The target is the UPF0102 protein GX806_03285, from the PVC group.

Target sequence: MWSALKRRWSGRGPTGGGTRWTLGRWGEAQAEKFLKQKGYTILGRRMRIGRRDEIDLLARDGQTLVYVEVKTRPHEAFSRPAAAVHQAQRRNLSRAAVRYLKALKNPPRTFRFDVLEVIGGPDQPPRMRHIENAFALDRRYRVP

Starting antibody Fv, with heavy (HC) and light (LC) chains each numbered sequentially: VH: QVQLQESGAEVMKPGASVKISCKATGYNFLFEKMEWVKQRPGHGLEWIGEILPGFGSTYYNEKFKGKATFTADTSSNTAYMQLSSLTSEDSAVYYCARRSKAFDYWGQGTTLTVSS VL: DIELTQSPATLSVTPGDSVSLSCRASQSIDYYLHWYQQKSHESPRLLIKYANQLESGIPSRFSGSGSGTDFTLSINSVETEDFGMYFCQQDKDEATTFGGGTKLEIK

Folding the sequences together gives this model.
């Protein structure tokens, strides 16, 4: 988990009720709105897979199952967004995806991992950067 | 062609439980959400909650937590809603509906009558 | 906890009239509003999604407009098959809700 996104950075929540919000929760709400506008179907939010894994957003793009990692940052940076998904995160997402797929009798024919970067905060219009197929399934978790 | 076929009408006594089924055909049952809706005369439509069959994940309207339980059988493409501890206020027509972007296909409705 | 208020509760019209049905949300729901028709003894039928997107197979005399908190379903030149109940539904957050409905009936 990114320290800057998981710090107790407070701002006005989506409802504006004066309660504290994490920037990460706001970012996930913005990501969901963006994906809906793009024509995706949202299948789940903060979905727990097994005991240890959680997927930020699960969506469907046509017939493709899309695991979405949401990265929220308060300010624009010049770093490459796809490179910001650390090996450990890629491994964890791969493990979660494989566990889910093994539980299905009829798994989807296609799936992918996306990164959706949300730049800004509740007091400003967000900027969105959507990277489709941001990384491949980690080789140690390949499904036979 | 998408079709949702619900189980037949039920007459139940107070305190009992009932399980309503919704068999889906014509689409990928695993990756479309199934919604449940209650309609009493004079009360309009009331959303009960949803299940994503492929994941088994559920989400309930707070009013129906403890009342309704959703399950799905992915081998038969059938969703289920169990209603427990029935009272006369549970007498209604119950719909299943597929949710893609909106509730685009609906079952024919299951009439539940709870009477002593 | 988003409430939808539909008005009027009942609207009596003659076939050929043009009508507008109102749906007001207790807080902004952007464009995440859907419209359904329910005829007597039938299941609801999706008419409009996302405030203004006409569902495939729905006659073009139906249209939707609005955003934020105020939404309108319009029917140009009502036909006899259009009489029945009309419901709006908000779909902004995890918990969806329906309005109380507007009954469109023959005058």
């Amino acid at each position: 988990m990114w320290s800057a996104l998981k710090r107790r950075w407070s701002g006005r929540g989506p409802t504006g009720g004066g309660t504290r919000w994490t920037l990460g929760r706001w970012g996930e709400a913005q990501a969901e709105k963006f994906l809906k506008q793009k024509g995706y179907t949202i299948l789940g939010r903060r979905m727990r897979i097994g005991r240890r894994d959680e997927i930020d957003l699960l969506a469907r793009d046509g017939q493709t199952l899309v695991y979405v990692e949401v990265k929220t940052r308060p300010h624009e940076a010049f770093s490459r967004p796809a490179a910001a998904v650390h090996q450990a995160q890629r491994r964890n997402l791969s493990r979660a995806a494989v566990r889910y797929l093994k539980a299905l009798k009829n798994p989807p024919r296609t799936f992918r991992f996306d990164v959706l970067e949300v730049i800004g905060g509740p007091d400003q219009p967000p900027r969105m950067r959507h990277i489709e197929n941001a990384f491949a399934l980690d080789r140690r978790y390949r499904v036979p | 062609q998408v079709q949702l076929q619900e189980s037949g009408a039920e007459v139940m006594k107070p305190g009992a439980s009932v399980k309503i089924s919704c068999k889906a055909t014509g689409y990928n049952f695993l990756f479309e959400k199934m919604e449940w809706v209650k309609q009493r005369p004079g009360h309009g439509l009331e959303w009960i909650g949803e299940i994503l069959p492929g994941f088994g994940s559920t989400y309930y309207n707070e009013k129906f937590k403890g009342k309704a339980t959703f399950t799905a059988d992915t081998s038969s493409n059938t969703a289920y809603m169990q209603l427990s501890s029935l009272t006369s206020e549970d007498s209604a027509v119950y719909y299943c509906a597929r949710r893609s972007k909106a509730f685009d296909y609906w079952g024919q409705g299951t009439t539940l009558t709870v009477s002593s | 906890d988003i409430e939808l208020t539909q008005s009027p509760a009942t609207l009596s019209v003659t076939p050929g009239d043009s009508v507008s049905l109102s749906c007001r949300a207790s807080q902004s729901i952007d464009y995440y509003l859907h419209w359904y028709q329910q005829k007597s003894h039938e299941s609801p039928r999706l008419l409009i999604k996302y405030a203004n997107q006409l569902e495939s197979g729905i006659p073009s005399r139906f249209s939707g407009s609005g955003s934020g908190t105020d939404f309108t379903l319009s029917i140009n030149s009502v036909e006899t098959e259009d009489f029945g109940m009309y419901f709006c539904q908000q779909d902004k957050d995890e918990a969806t809700t329906f309005g109380g409905g507007t009954k469109l009936e023959i005058k």

All structures and binding changes described here come from a predictive model, not from measurement.

If the binder undergoes HC Ser57→Phe + LC Glu94→Asp, its complex with the target is predicted to form far less readily. HC Ser57, in CDR-H2, only grazes target Met47, while LC Glu94, in CDR-L3, lies against target Arg45 and forms a salt bridge with it. Aspartate keeps the charge but shortens its reach, and phenylalanine needs much more room than serine. Either could be responsible, and the model cannot place the variant reliably, so the starting design is retained.

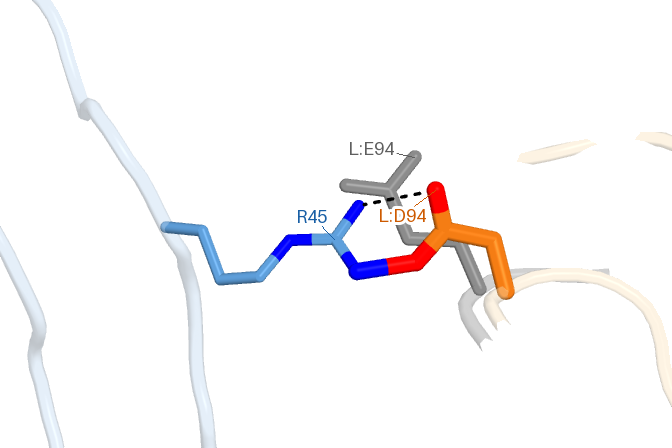
LC Glu94→Asp beside target Arg45, with the old side chain in gray, the new one in orange and target residues in blue. Here and below, any dashes link polar atoms that lie close in one sampled model; some don't hold up in repeat predictions, and the text doesn't count them.

For HC Lys33→Asn + HC Ser100→Asp, the model predicts improved binding. In CDR-H1, HC Lys33 donates a hydrogen bond to the backbone of target Ile42 but sits near the like charge of target Arg45. The neutral asparagine bonds to the backbone of target Leu43 instead. In CDR-H3, HC Ser100 is only just within reach of target Thr41 and Arg60, whereas aspartate hydrogen-bonds to the former and makes a salt bridge with the latter. HC Leu52 also gains contact with target Met47, and HC Arg99 is no longer close to target Lys36. Better charge matching is a plausible explanation, and both substitutions are carried forward.

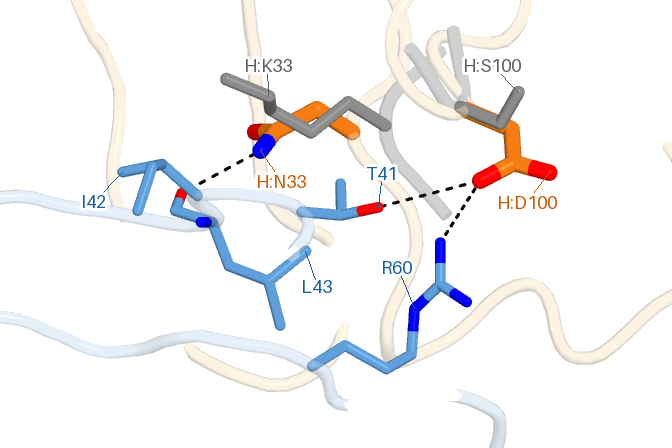
HC Lys33→Asn + HC Ser100→Asp with target Thr41, Ile42, Leu43 and Arg60.

The model suggests that HC Asn33→Lys + LC Tyr31→Phe leaves affinity higher than that of the best design so far. The restored lysine exchanges the bond to the target Leu43 backbone for its original one to Ile42, and also rests against Leu43, while HC Leu52 loses target Met47. In CDR-L1, phenylalanine lies against target Gln37 just as tyrosine does, so the hydroxyl appears dispensable. Both substitutions are kept. Their contributions cannot be separated, but the gain shows that asparagine is not required at HC position 33.

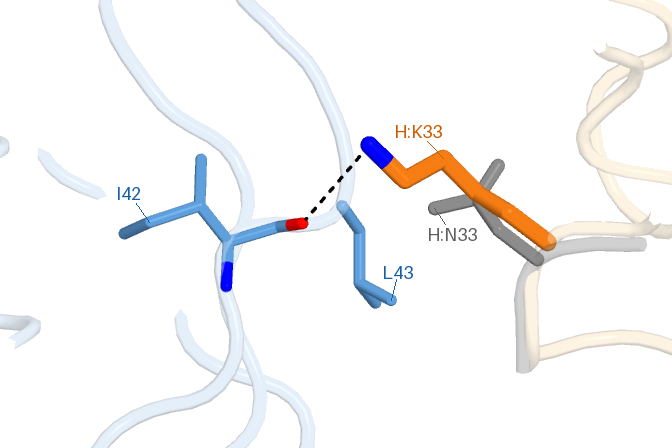
HC Asn33→Lys with target Ile42 and Leu43.

As a variant of the best design so far, HC Phe31→Ala + LC Phe31→Trp is expected to be a much weaker binder. HC Phe31 bonds through its backbone to target Arg60 and sets its ring among target Leu65, Leu104, Pro107 and Pro108. Alanine could keep the backbone bond but cannot cover that nonpolar patch. Tryptophan, meanwhile, enlarges the ring next to target Gln37. Lost hydrophobic packing is a likely cause, although crowding may contribute. No dependable complex emerges, and both phenylalanines stay.

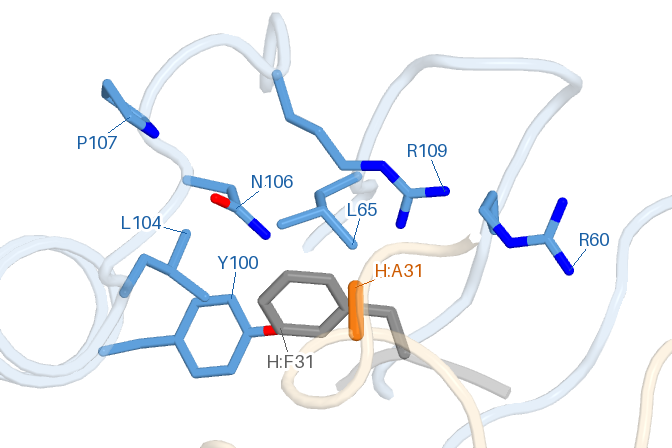
HC Phe31→Ala amid target residues including Arg60, Leu65, Leu104 and Pro107.

Judged against the best design so far, the HC Leu30→Trp + HC Phe55→Ile + HC Ser57→Met + LC Asp93→Leu variant has a far looser predicted hold on the target. HC Phe55 of CDR-H2 nestles among target Met47, Leu58, Leu65 and Tyr100, a pocket that the smaller, branched isoleucine may fill poorly. HC Leu30 against target Leu104 and HC Ser57 against target Met47 both become bulkier, while LC Asp93 has no lasting contact to lose. With the binding arrangement unresolved, no single substitution can be blamed, and none is adopted.

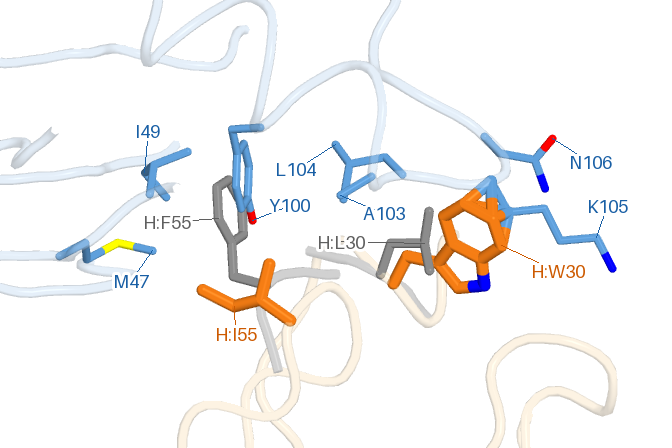
HC Phe55→Ile + HC Leu30→Trp near target residues including Met47, Ile49, Tyr100 and Leu104.

The HC Gly54→Arg variant is predicted to bind far worse and is dropped. The backbone of HC Gly54 hydrogen-bonds to target Tyr100, a close approach helped by glycine's lack of a side chain. The model finds no convincing placement with arginine. Because this substitution is made alone, the loss belongs to it, and probably reflects excess bulk, an unwelcome positive charge or a backbone shape that only glycine adopts easily.

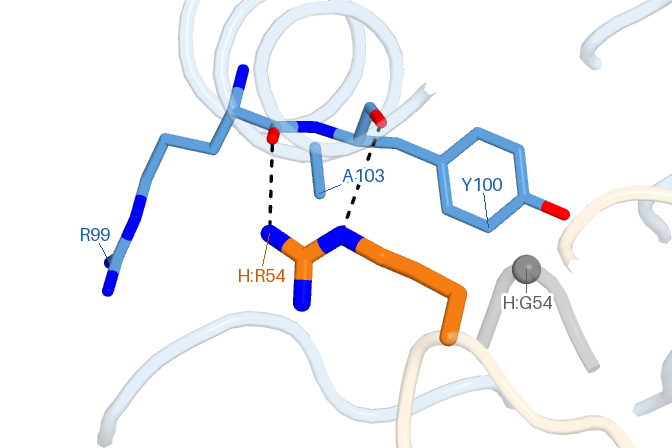
HC Gly54→Arg with target Arg99, Tyr100 and Ala103.

With HC Leu52→Phe + HC Lys101→Gln, the complex is expected to form far less readily. HC Leu52 sits against target Leu43, where a rigid ring may not fit. HC Lys101, in CDR-H3, donates a hydrogen bond to the backbone of target Gly39, and glutamine is a shorter, uncharged donor. The variant's position on the target is too uncertain to distinguish these effects, and it is set aside.

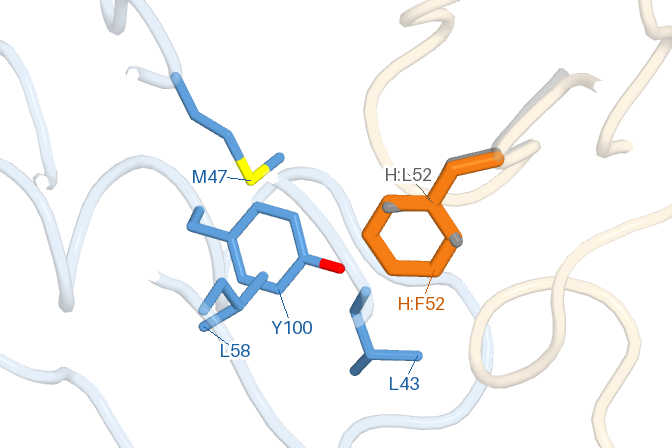
HC Leu52→Phe with target Leu43, Met47, Leu58 and Tyr100.

For LC Lys92→Asn, the prediction is improved binding. This CDR-L3 residue lies at the edge of the interface, where lysine brushes target Lys36 and asparagine brushes both target Lys33 and Lys36. Elsewhere, HC Lys101 settles against target Gly39, and HC Glu32 loses packing against target Arg60 while keeping its salt bridge. These small changes explain little, but removing a positive charge beside the target's lysines plausibly eases repulsion. The asparagine is carried forward.

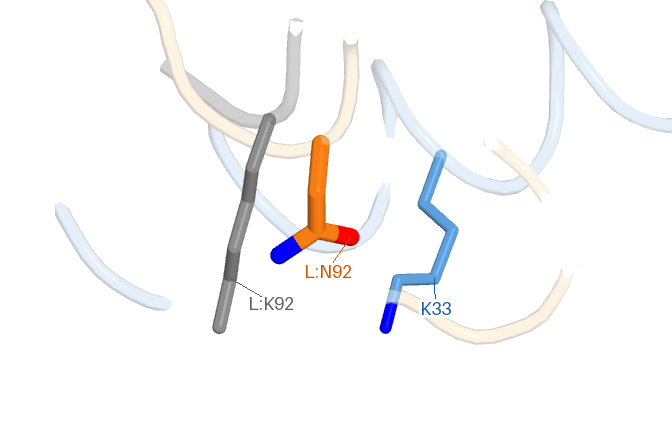
LC Lys92→Asn beside target Lys33.

According to the model, HC Glu32→Asn + HC Lys101→Arg leaves affinity far lower than before. The salt bridge from HC Glu32 to target Arg60 is reduced to a hydrogen bond, and the new arginine touches target Gly39 without bonding to its backbone. HC Asn28 also loses its hydrogen bonding to target Asn106, and HC Phe31 its contact with target Leu101. A new bond from LC Asn92 to target Lys33 evidently does not compensate, and the variant is discarded.

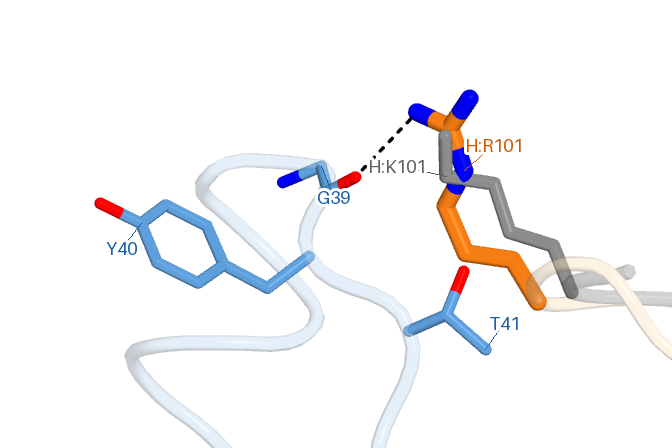
HC Lys101→Arg with target Gly39, Tyr40 and Thr41.

Made alone on the best design so far, HC Lys101→Arg gives a much weaker predicted binder, with no well-defined complex. This substitution is therefore sufficient for a large loss, even though it conserves charge. The likely inference is that the site depends on geometry: lysine's compact amino group reaches the backbone of target Gly39 in a way that the broad, flat guanidinium does not. Lysine stays.

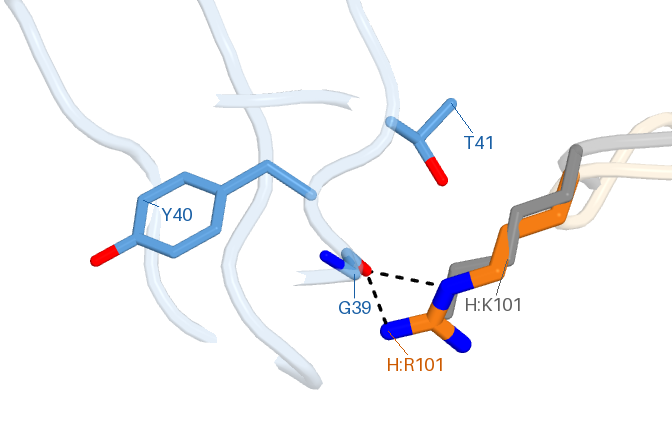
HC Lys101→Arg alone, shown with target Gly39, Tyr40 and Thr41.

Relative to the best design so far, the HC Arg99→Asn + HC Lys101→Arg variant's modelled hold is far looser. HC Arg99 has no persistent target contact, and asparagine only skims target Thr41. Arginine at HC position 101 makes glancing contact with target Gly39, Tyr40 and Thr41 and again lacks the backbone bond. The links from HC Asn28 to target Asn106 and from HC Phe31 to target Leu101 also disappear. The variant is rejected, but since HC Lys101→Arg is damaging by itself, this says little about HC Arg99→Asn.

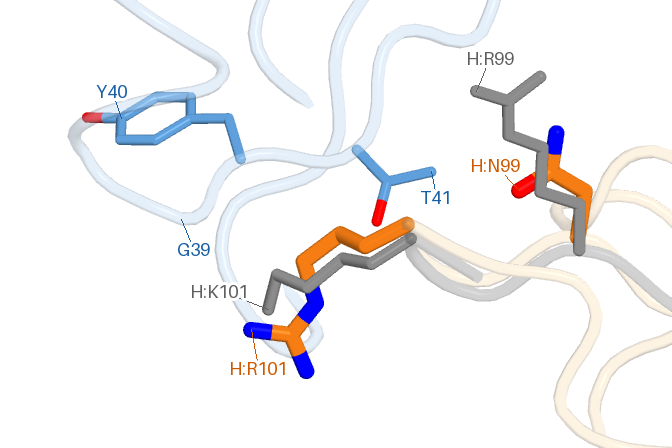
HC Lys101→Arg + HC Arg99→Asn with target Gly39, Tyr40 and Thr41.

The HC Asn28→Thr + HC Leu30→Phe + HC Glu32→Asp + HC Ser57→Leu variant is computed to bind far worse and is not kept. Much of CDR-H1 is altered: HC Asn28 hydrogen-bonds to the backbone and side chain of target Asn106, HC Leu30 meets target Leu104, and HC Glu32 pairs with target Arg60. Threonine and aspartate may fall short of these partners, while phenylalanine, or leucine beside target Met47, may crowd the interface. Without a trustworthy structure, these remain possibilities.

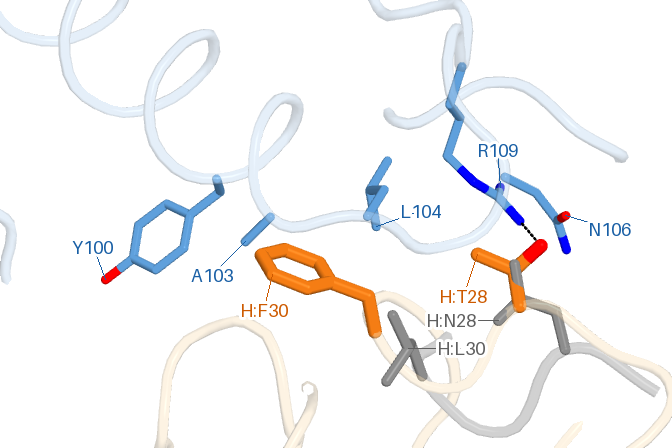
HC Leu30→Phe + HC Asn28→Thr near target residues including Tyr100, Leu104 and Asn106.

If the binder undergoes HC Arg99→Asn + HC Asp100→Ser + LC Tyr32→Val + LC Ala95→Leu, the complex is predicted to form more readily. The restored HC Ser100 gives up the salt bridge but hydrogen-bonds to target Arg60 and, through its backbone, to Thr41. LC Val32 keeps contact with target Lys36 but loses tyrosine's packing and backbone bond with target Lys33. Alongside it, LC Asp30 now rests against target Lys33, and LC Phe31 against Lys36. Neither HC position 99 nor LC position 95 makes steady contact before or after. HC Phe31 loses target Leu101 and Pro107, and LC Glu94 its salt bridge to target Arg45, so the contacts do not readily explain the gain. Shedding a positive charge near a basic surface may help. All four substitutions are carried forward.

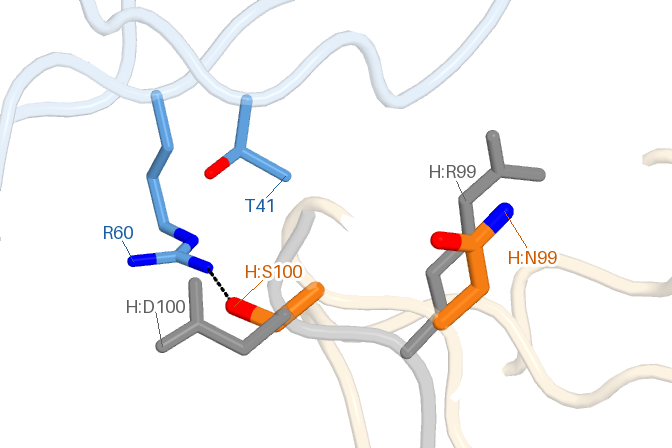
HC Asp100→Ser + HC Arg99→Asn with target Thr41 and Arg60.

For HC Lys101→Ser + LC Phe31→Gln, the model predicts impaired binding. Serine loses the bond to target Gly39 and only grazes Thr41, while glutamine fails to replace the ring's packing against target Lys36 and Gln37. The binder shifts, bringing HC Phe31, Lys33 and Leu52 against target Arg60, Ile42 and Tyr100, respectively. However, HC Phe55 leaves target Leu58, and LC Asp30 loses both its packing and its salt bridge with target Lys33. Either substitution could drive the loss, and neither is retained.

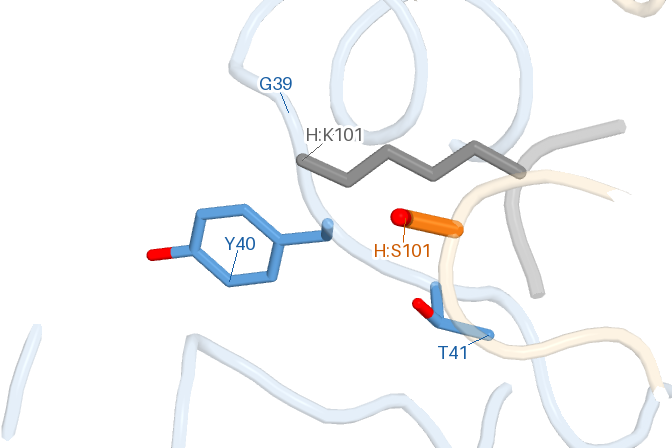
HC Lys101→Ser with target Gly39, Tyr40 and Thr41.

The best design overall differs from the start by HC Arg99→Asn + LC Tyr31→Phe + LC Tyr32→Val + LC Lys92→Asn + LC Ala95→Leu. It is predicted to bind far better, although the model is only moderately confident of its interface.

Final sequence: VH: QVQLQESGAEVMKPGASVKISCKATGYNFLFEKMEWVKQRPGHGLEWIGEILPGFGSTYYNEKFKGKATFTADTSSNTAYMQLSSLTSEDSAVYYCARNSKAFDYWGQGTTLTVSS VL: DIELTQSPATLSVTPGDSVSLSCRASQSIDFVLHWYQQKSHESPRLLIKYANQLESGIPSRFSGSGSGTDFTLSINSVETEDFGMYFCQQDNDELTTFGGGTKLEIK

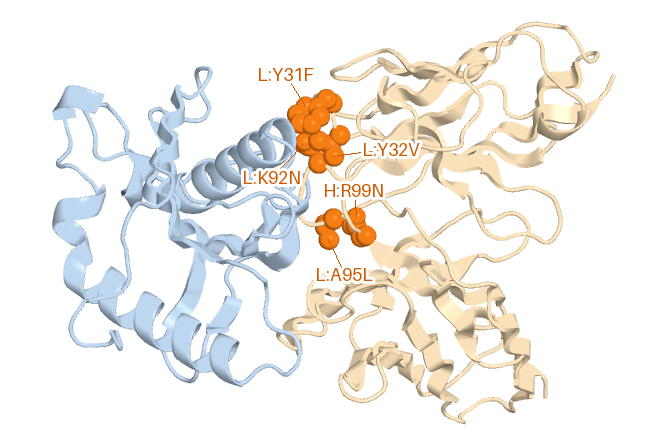
The whole final complex, with the target in pale blue, the binder in pale orange and side chains that differ from the start as orange spheres.

For this target, the predictions favor a close-fitting hydrophobic core on the heavy chain: HC Phe31 against target Leu104 and Pro108, HC Phe55 among target Met47, Leu58, Leu65 and Tyr100, and leucines at HC positions 30 and 52 against target Leu104 and Leu43. Around it, they favor HC Gly54 beside target Tyr100 and HC Lys101 bonded to the backbone of target Gly39. HC Asn28 bonds to target Asn106, and HC Lys33 to the backbone of target Ile42. Target Arg60 is met by HC Glu32 and a small polar residue, serine or aspartate, at HC position 100.

On the light chain, the favored arrangement sets LC Phe31 and Val32 against the helix bearing target Lys36 and Gln37, with the LC Asp91 backbone bonded to Lys36. Acidic side chains meet the basic surface, LC Asp30 pairing with target Lys33 and LC Glu94 with target Arg25 and Arg46, while neutral asparagine is preferred to lysine at LC position 92.

The predictions most clearly disfavor arginine at HC positions 54 and 101. They also argue against shrinking the core phenylalanines, shortening the glutamates, or adding bulk at HC positions 30, 52 and 57, though these changes are seen only in combination with others.